# Mutating a minibinder against an archaeal thioredoxin-like protein

The target is a thioredoxin-like fold domain-containing protein from Archaea.

Target sequence: MFSENELNDIKREMSKLKNKVVLKLFTDFKTQEDGSKIRKCMACEGAFELLKTLENFSNGKLKIEEVSTEENEEEAERYNVSKIPTILFVDENGKDIIRYLAYPTGSEFVPFLNSIQYFSGIRPYYSDQIITHLKKIKKSNMKIFITPTCPYCPMTVPVLTLFAIVSKGKISAEIIDVNLNPDIGMKYQVQGVPHTVINEKDHIYGQFTPQDLLDKLVGVKGRDFGGMYG

Starting binder: MELTEEQAEELGDYLGLPPLYIRATLGNPDLPDEQIDTWIRMIEGLIDYLEDKERRGEADEKARRVLALAKRIKADLERRRQ

Co-folded model of the target and the binder:
């Protein structure tokens, strides 16, 4: 449900994709006898419609692969997908680099589109700094909790997804809509957004810059034996 | 500060932010102080990067335009914080 002006903006931004992008969308669809697919999860129907719209504007560079958790339980287990909708950004080997537990509407939409652009090969200036320091960063995981009405999340989410993309998944990113996943939000005691959790124990509250994230990932305390310097 | 569509595009290419978000935030006279402070840090990082490129003789015309714009944005943001 986009206005005419919004559709024109989306078409323009999708025309910027550099390389092909594959997204796996996990939903609850069931294939009917006539071949049609029905989704009972309302957010799943919305996510499917959104992604197909983006695919149609991508000039063949975006490919959406929908997977039913009902009809293909093995694939859902392979990717450890237990929440729907879930959108995975997968590399050429099928490895999930970014996990979106969301139907990215409202303020979640722009950073989602921005992350597709990064995944296609678009690189802001900070990419060089990530590459330069990547060997100082141990394999890491990042979770960021967001909502569709979060005014600070659009600047913050792309920072995480950029690190995940540039590191080719050495630093993984999971973007979690707490309205759709209140159980996960409760588990991490999320009281406001954006709320970021690094390696299950380091928390960042509110928005941050790429430099802030880099500093956190290399650590605030240096190590003598070629470990992290912070 | 109001940016043209082209200015927001060129700045967005460097910062990795959507032009619409840039125009909506930098053009908002009621931007909260915390967001202003974060923007200042973002812009300072870009300025440092672009000044270094200029010193190495690696800055093209786009980089020079964006550097000039970034300095104006920083001055505007700092004025709003006084």
């Amino acid at each position: 449900m986009f206005s005419e002006n919004e559709l024109n903006d989306i078409k323009r931004e999708m025309s910027k994709l550099k390389n092909k992008v594959v997204l796996k969308l996990f939903t609850d669809f069931k294939t009917q006898e006539d071949g049609s697919k029905i989704r009972k999860c309302m957010a799943c129907e919305g996510a499917f419609e959104l992604l197909k719209t983006l695919e149609n504007f991508s000039n063949g560079k975006l490919k959406i692969e929908e997977v039913s958790t009902e009809e293909n339980e093995e694939e859902a287990e392979r990717y450890n997908v237990s929440k729907i909708p879930t959108i995975l950004f997968v590399d050429e080997n099928g490895k999930d680099i970014i996990r979106y537990l969301a139907y990215p509407t409202g303020s979640e939409f722009v950073p989602f589109l921005n992350s597709i652009q990064y995944f296609s090969g678009i690189r802001p200036y900070y990419s060089d700094q990530i590459i330069t320091h990547l060997k100082k960063i141990k394999k890491s995981n990042m979770k960021i909790f967001i909502t569709p009405t979060c005014p600070y999340c659009p600047m913050t989410v792309p920072v995480l997804t950029l690190f995940a993309i540039v590191s080719k998944g050495k630093i993984s990113a999971e973007i979690i809509d707490v309205n759709l996943n209140p159980d996960i939000g409760m588990k991490y005691q999320v009281q406001g957004v954006p709320h970021t959790v690094i390696n299950e124990k380091d928390h960042i509250y509110g928005q941050f810059t790429p430099q802030d994230l880099l500093d956190k990932l290399v650590g605030v305390k240096g190590r003598d034996f070629g470990g992290m310097y912070g | 500060m109001e940016l043209t569509e082209e200015q927001a595009e060129e700045l967005g290419d460097y910062l990795g932010l959507p032009p619409l978000y840039i125009r909506a935030t930098l053009g908002n006279p009621d931007l909260p102080d915390e967001q202003i402070d974060t923007w200042i840090r973002m812009i300072e990082g870009l300025i440092d990067y672009l000044e270094d490129k200029e010193r190495r003789g690696e800055a093209d015309e786009k980089a020079r335009r964006v550097l000039a714009l970034a300095k104006r944005i920083k001055a505007d943001l700092e004025r709003r914080r006084q």

None of these binders has been made or assayed, so all structures and effects on binding are predictions.

## Step 1: P32S + Q35F + K62R

Problem: The starting binder is the reference, the design to beat. What happens with P32S + Q35F + K62R, in a loop, helix 3 and helix 4 respectively?

Solution: The set is predicted to be deleterious and is dropped. S32 hydrogen-bonds to target Y152, which proline only grazed, and F35 packs against target P151 as well as Y152. Position 62 makes no lasting contact. Binder E9 loses its salt bridge to target R12, which may offset these gains.

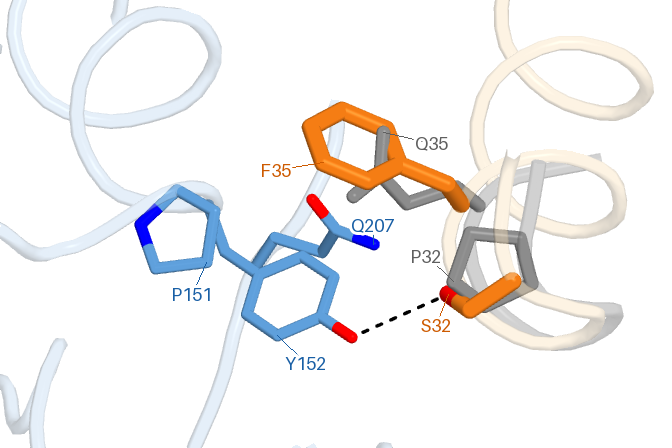
Q35F and P32S near target P151, Y152 and Q207, with old side chains gray, new ones orange and target residues blue. The close-ups each come from a single predicted structure, whose polar contacts are dashed; the discussion ignores those that don't recur across predictions.

## Step 2: L15E

Problem: L15E puts a negative charge in helix 1. How does the binder fare?

Solution: This mutation is predicted to be beneficial and enters the reference. Leucine and glutamate both just brush target Y118, P124 and Y125, so the contacts do not explain the gain.

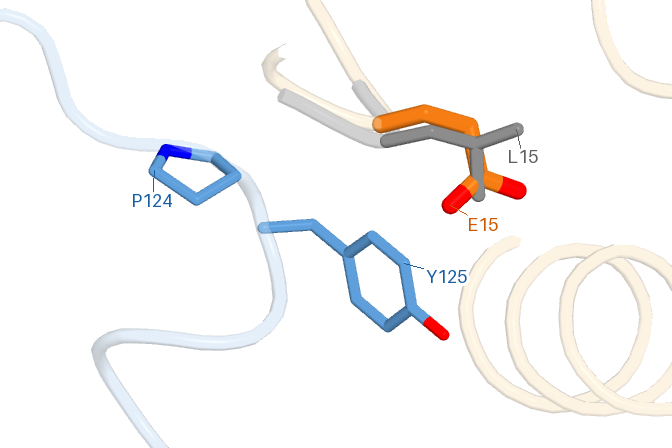
L15E beside target P124 and Y125.

## Step 3: Y21W

Problem: What comes of enlarging an aromatic side chain in helix 2 with Y21W?

Solution: Y21W is predicted to be deleterious, so tyrosine stays. Tryptophan keeps the packing against target P154 and M155 and adds V110, while binder E34 settles against target Y152. The added contacts leave the decline unexplained; tyrosine may simply fit better.

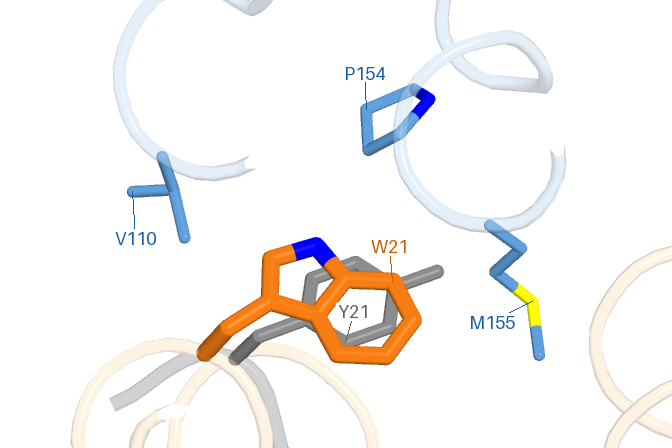
Y21W with target V110, P154 and M155.

## Step 4: E9Q + P18Y + E34N

Problem: E9Q + P18Y + E34N removes charges from helices 1 and 3 and replaces a loop proline. What follows?

Solution: Together they are predicted to be strongly deleterious, and the reference stands. Position 9 trades its salt bridge to target K16 for a hydrogen bond. Proline packed against target V110 and N114, whereas Y18 meets E13, V110 and L113. N34 gains a hydrogen bond to target Y152, but binder Y21 and P32 lose their packing on target M155 and Y152 respectively. No single mutation can be blamed.

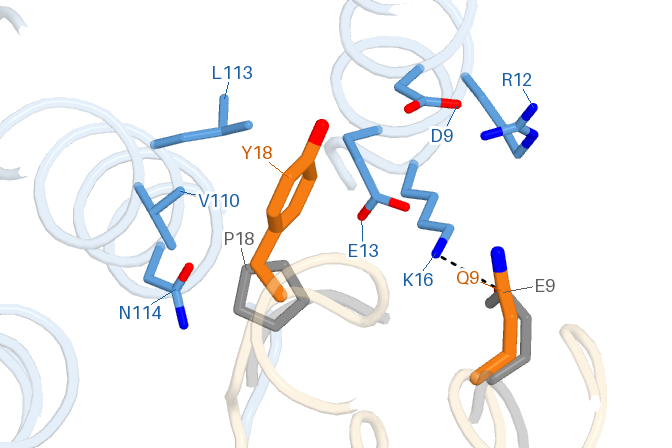
P18Y and E9Q among target residues including E13, K16, V110, L113 and N114.

## Step 5: Y49F

Problem: Y49F removes a hydroxyl group from helix 3. What is the effect?

Solution: It is predicted to be strongly deleterious, and Y49 is retained. Either ring packs against target Y125, so the contacts offer no clear cause. The hydroxyl evidently matters in the model, perhaps by suiting a partly exposed site.

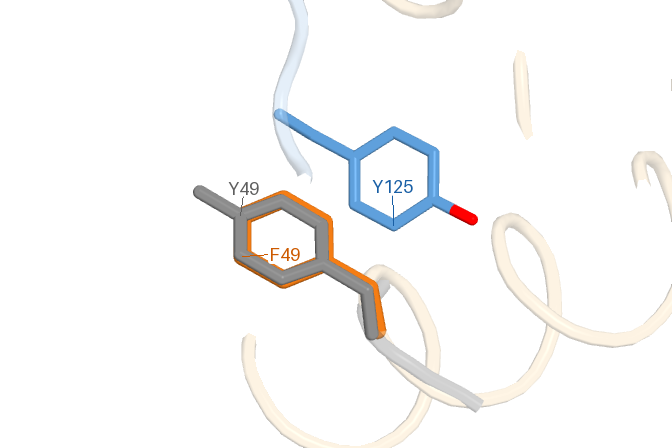
Y49F next to target Y125.

## Step 6: L17A + Q35F + M42Y

Problem: How does L17A + Q35F + M42Y, which trims a loop residue and adds rings to helix 3, compare with the reference?

Solution: The combination is predicted to be deleterious and is set aside. Position 17 still only skims target N114. F35 extends the packing from target Y152 to M155. Y42 preserves methionine's packing and hydrogen-bonds to the backbone of target M155 and F208. These gains do not account for the result.

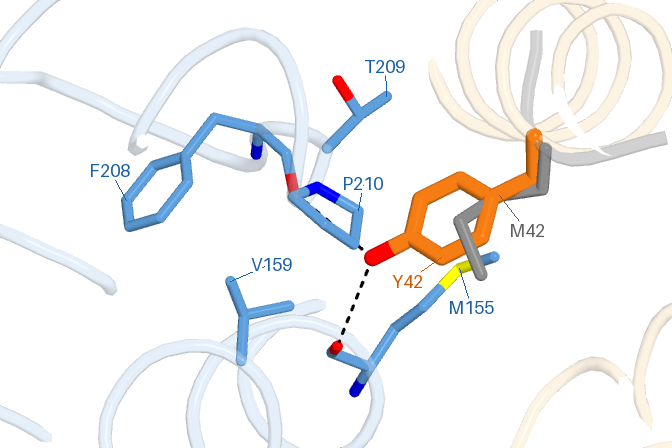
M42Y with target M155, V159, F208, T209 and P210.

## Step 7: L20F + T25Q + Q35M

Problem: What results from L20F + T25Q + Q35M, spanning helices 2 and 3?

Solution: This trio is predicted to be beneficial and joins L15E in the reference. Where leucine hardly reached target D9, F20 lies against D9, E13, V110 and L113. M35 packs on target M155 as well as Y152, and Q25 comes into faint contact with M155. Broader nonpolar coverage plausibly outweighs the packing lost by binder P32 and M42, though no mutation can be credited alone.

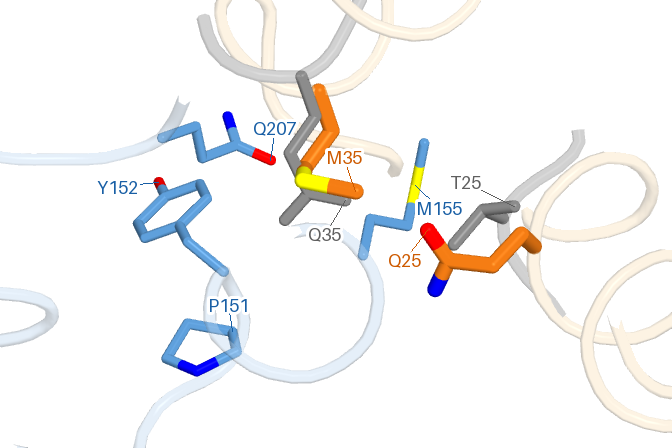
Q35M and T25Q near target P151, Y152, M155 and Q207.

## Step 8: E34L + G45Y + L46V

Problem: All of E34L + G45Y + L46V falls in helix 3. How does it perform?

Solution: It is predicted to be strongly deleterious and is discarded. In the reference, E34 rests against target Y152, and the backbones of binder G45 and L46 hydrogen-bond to target Y125. The mutant cannot be placed reliably on the target, so its contacts are unknown. Crowding near Y125 is one possibility.

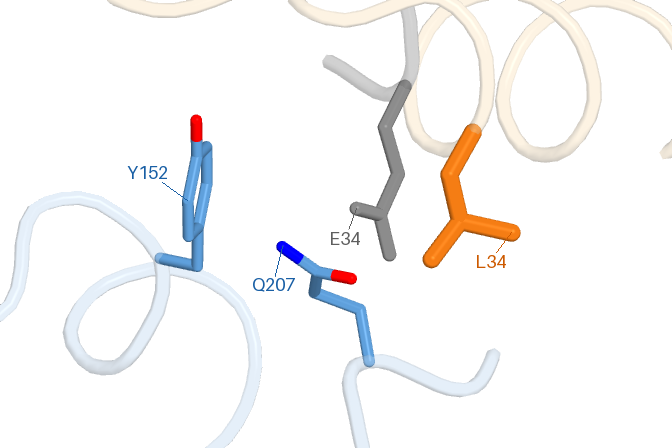
E34L with target Y152 and Q207.

## Step 9: E9L + L17F + I43G

Problem: What does E9L + L17F + I43G do, across helix 1, a loop and helix 3?

Solution: The effect is predicted to be strongly deleterious, leaving the reference unchanged. F17 reaches target M155, but L9 cannot form the salt bridge to target K16, and binder G45 loses its hydrogen bond to target Y125. Position 43 has no stable target contact either way, although glycine there could destabilize the helix.

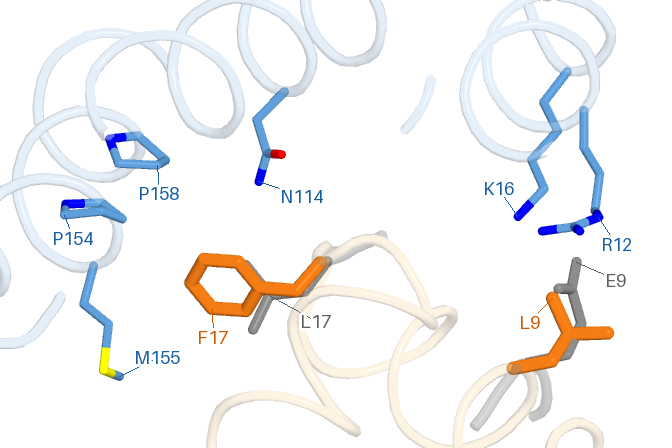
L17F and E9L near target residues including K16, N114 and M155.

## Step 10: G16F + Y21D + M42V

Problem: G16F + Y21D + M42V enlarges a loop residue and shrinks side chains in helices 2 and 3. What is the net result?

Solution: These mutations are predicted to be strongly deleterious, and none is kept. F16 packs into a target patch including Y118, P124 and V159, but loses glycine's backbone hydrogen bond to Y118. D21 gives up target P154 and M155, while V42 still touches M155. The backbone pairing of binder Y14 with target Y125 also disappears. Any of these losses could contribute.

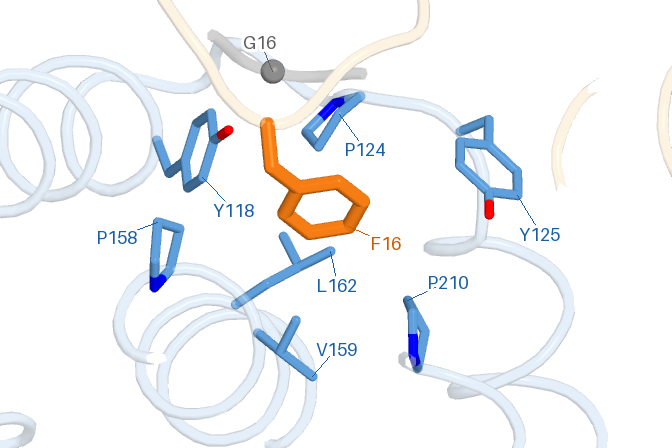
G16F, with the old binder overlaid on the new pose, amid target residues including Y118, P124, Y125 and V159.

## Step 11: G16L

Problem: What if the same loop glycine changes alone, as G16L?

Solution: Leucine is predicted to be strongly deleterious, so glycine remains. L16 keeps the backbone hydrogen bonds to target N114 and Y118 and adds hydrophobic packing, yet binder G45 loses its bond to target Y125. Bulk here may shift the binder, consistent with step 10.

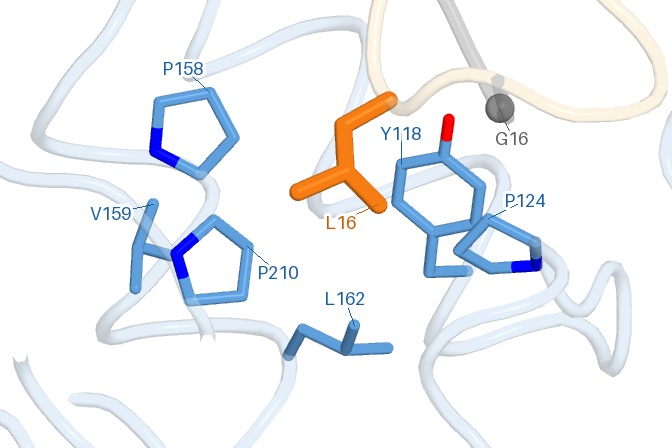
G16L facing target Y118, P124, P158, V159, L162 and P210.

## Step 12: E9K + E15N + Y49F

Problem: How does the binder respond to E9K + E15N + Y49F, which pairs charge changes in helix 1 with the mutation from step 5?

Solution: The set is predicted to be strongly deleterious and is rejected. No trustworthy bound arrangement emerges. K9 would put a positive charge where glutamate paired with target K16, but Y49F is already costly alone, so the roles of E9K and E15N are unclear.

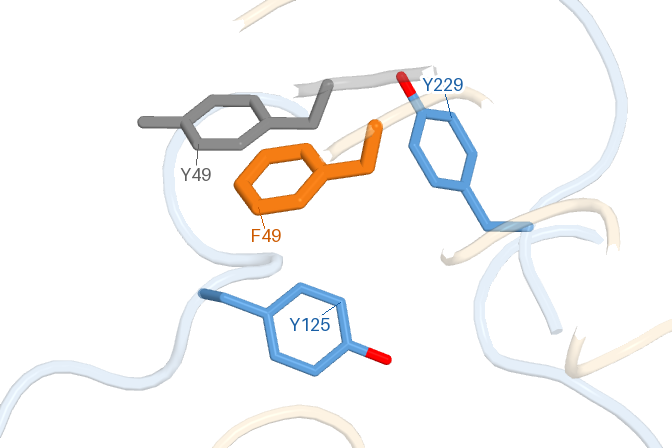
Y49F with target Y125 and Y229.

## Step 13: E15N + M42L + L46E

Problem: E15N + M42L + L46E takes a charge from helix 1 and adds one to helix 3. What happens?

Solution: The reference holds, as the change is predicted to be strongly deleterious. N15 remains peripheral, and L42 still packs against target M155, though binder M35 no longer does. E46 loses both leucine's packing and its backbone hydrogen bond to target Y125. A carboxylate probably suits that aromatic ring poorly.

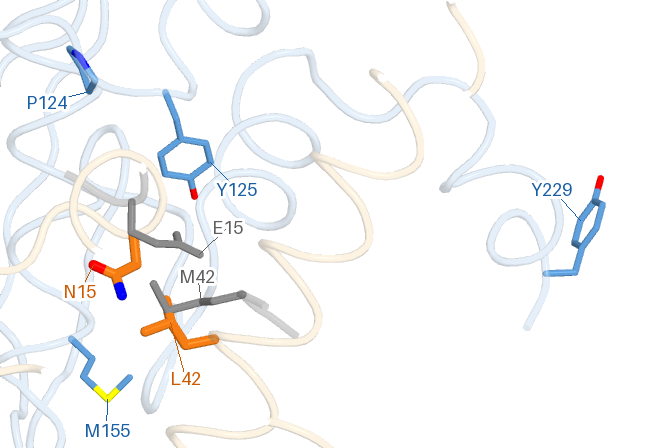
M42L and E15N near target P124, Y125, M155 and Y229.

## Step 14: E15Y + L46M + D48N

Problem: What is expected of E15Y + L46M + D48N, again in helices 1 and 3?

Solution: This group is predicted to be deleterious and is not adopted. Y15 gains packing on target Y125 and M46 retains it, but the binder's backbone hydrogen bonds to Y125 from positions 45 and 46 vanish. Position 48 stays off the interface. Extra packing may be a poor substitute for those bonds.

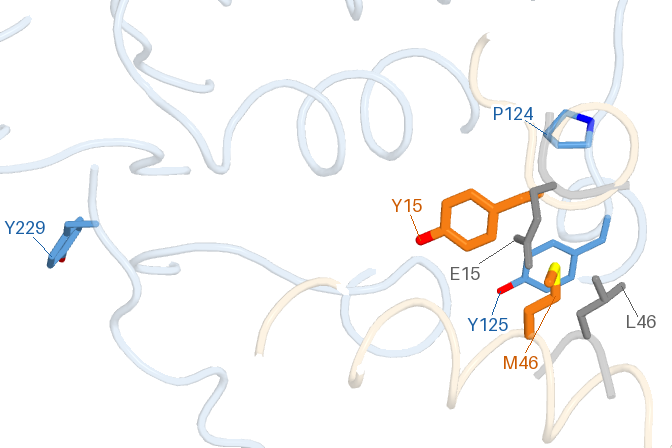
E15Y and L46M around target P124, Y125 and Y229.

## Step 15: T38N

Problem: T38N exchanges one polar residue for another in helix 3. With what result?

Solution: The exchange is predicted to be strongly deleterious, and threonine stays. Asparagine still touches target Q207 but lacks threonine's hydrogen bond to it, and binder G45 loses its bond to target Y125. The exact placement of the hydroxyl seems to matter.

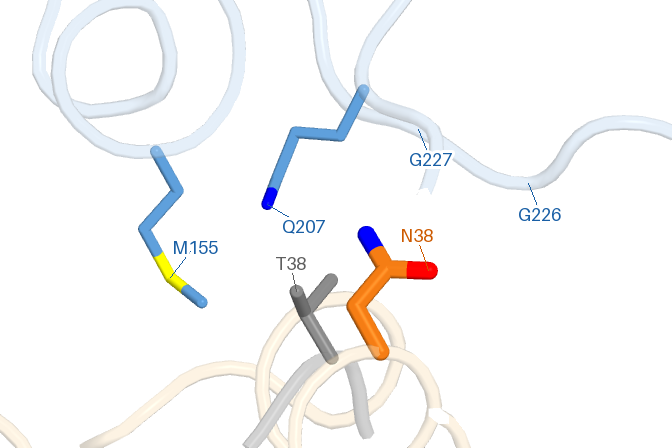
T38N beside target M155, Q207, G226 and G227.

## Step 16: W39S

Problem: What does W39S, a small polar replacement in helix 3, bring?

Solution: Serine is predicted to be strongly deleterious and is not carried forward. It scarcely reaches target M155, against which tryptophan packed. Binder Y21 gains hydrogen bonds to the backbone of target P154 and M155, while binder E9 loses its salt bridge to target K16. Removing the large ring appears to rearrange the interface.

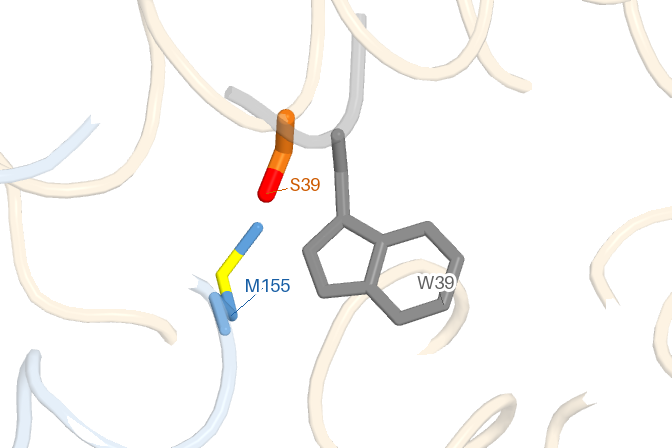
W39S next to target M155.

## The final design

The best design is the reference from step 7, carrying L15E + L20F + T25Q + Q35M. It is predicted to be far better than the start, with a confidently modelled interface.

Final binder: MELTEEQAEELGDYEGLPPFYIRAQLGNPDLPDEMIDTWIRMIEGLIDYLEDKERRGEADEKARRVLALAKRIKADLERRRQ

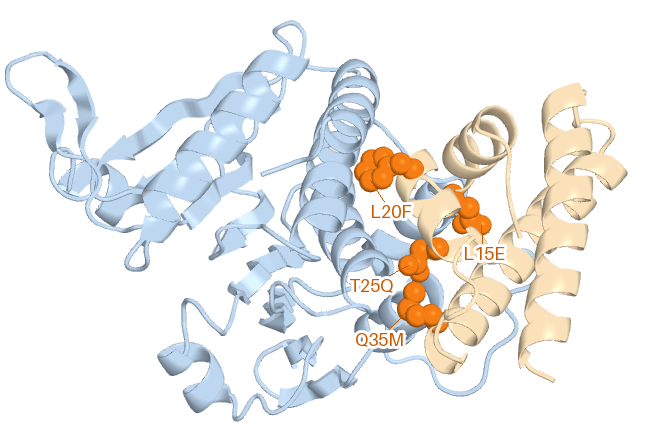
The final complex, with the target pale blue, the binder pale orange and side chains that differ from the start as orange spheres.

## What this target wants

The predictions favor large nonpolar or aromatic side chains over two target patches. Binder F20 covers target V110 and L113, while binder Y21, M35, W39 and M42 gather around target M155. Single mutations support tyrosine over tryptophan at 21 and tryptophan over serine at 39; F20 and M35 are supported only as part of a group.

Target Y125 is another modelled anchor, held by backbone hydrogen bonds from binder Y14, G45 and L46 and by packing from Y14, L46 and Y49. The favored binder also has glycine at 16, glutamate at 15 and threonine at 38, the last hydrogen-bonded to target Q207. Binder E9 and R41 form salt bridges to target K16 and D212 respectively.

The predictions argue against bulk at binder position 16, removing the hydroxyl at 38 or 49, and disturbing the hydrogen bonds around target Y125. Added contact alone is a poor guide, since several mutants gain packing yet are predicted to be worse.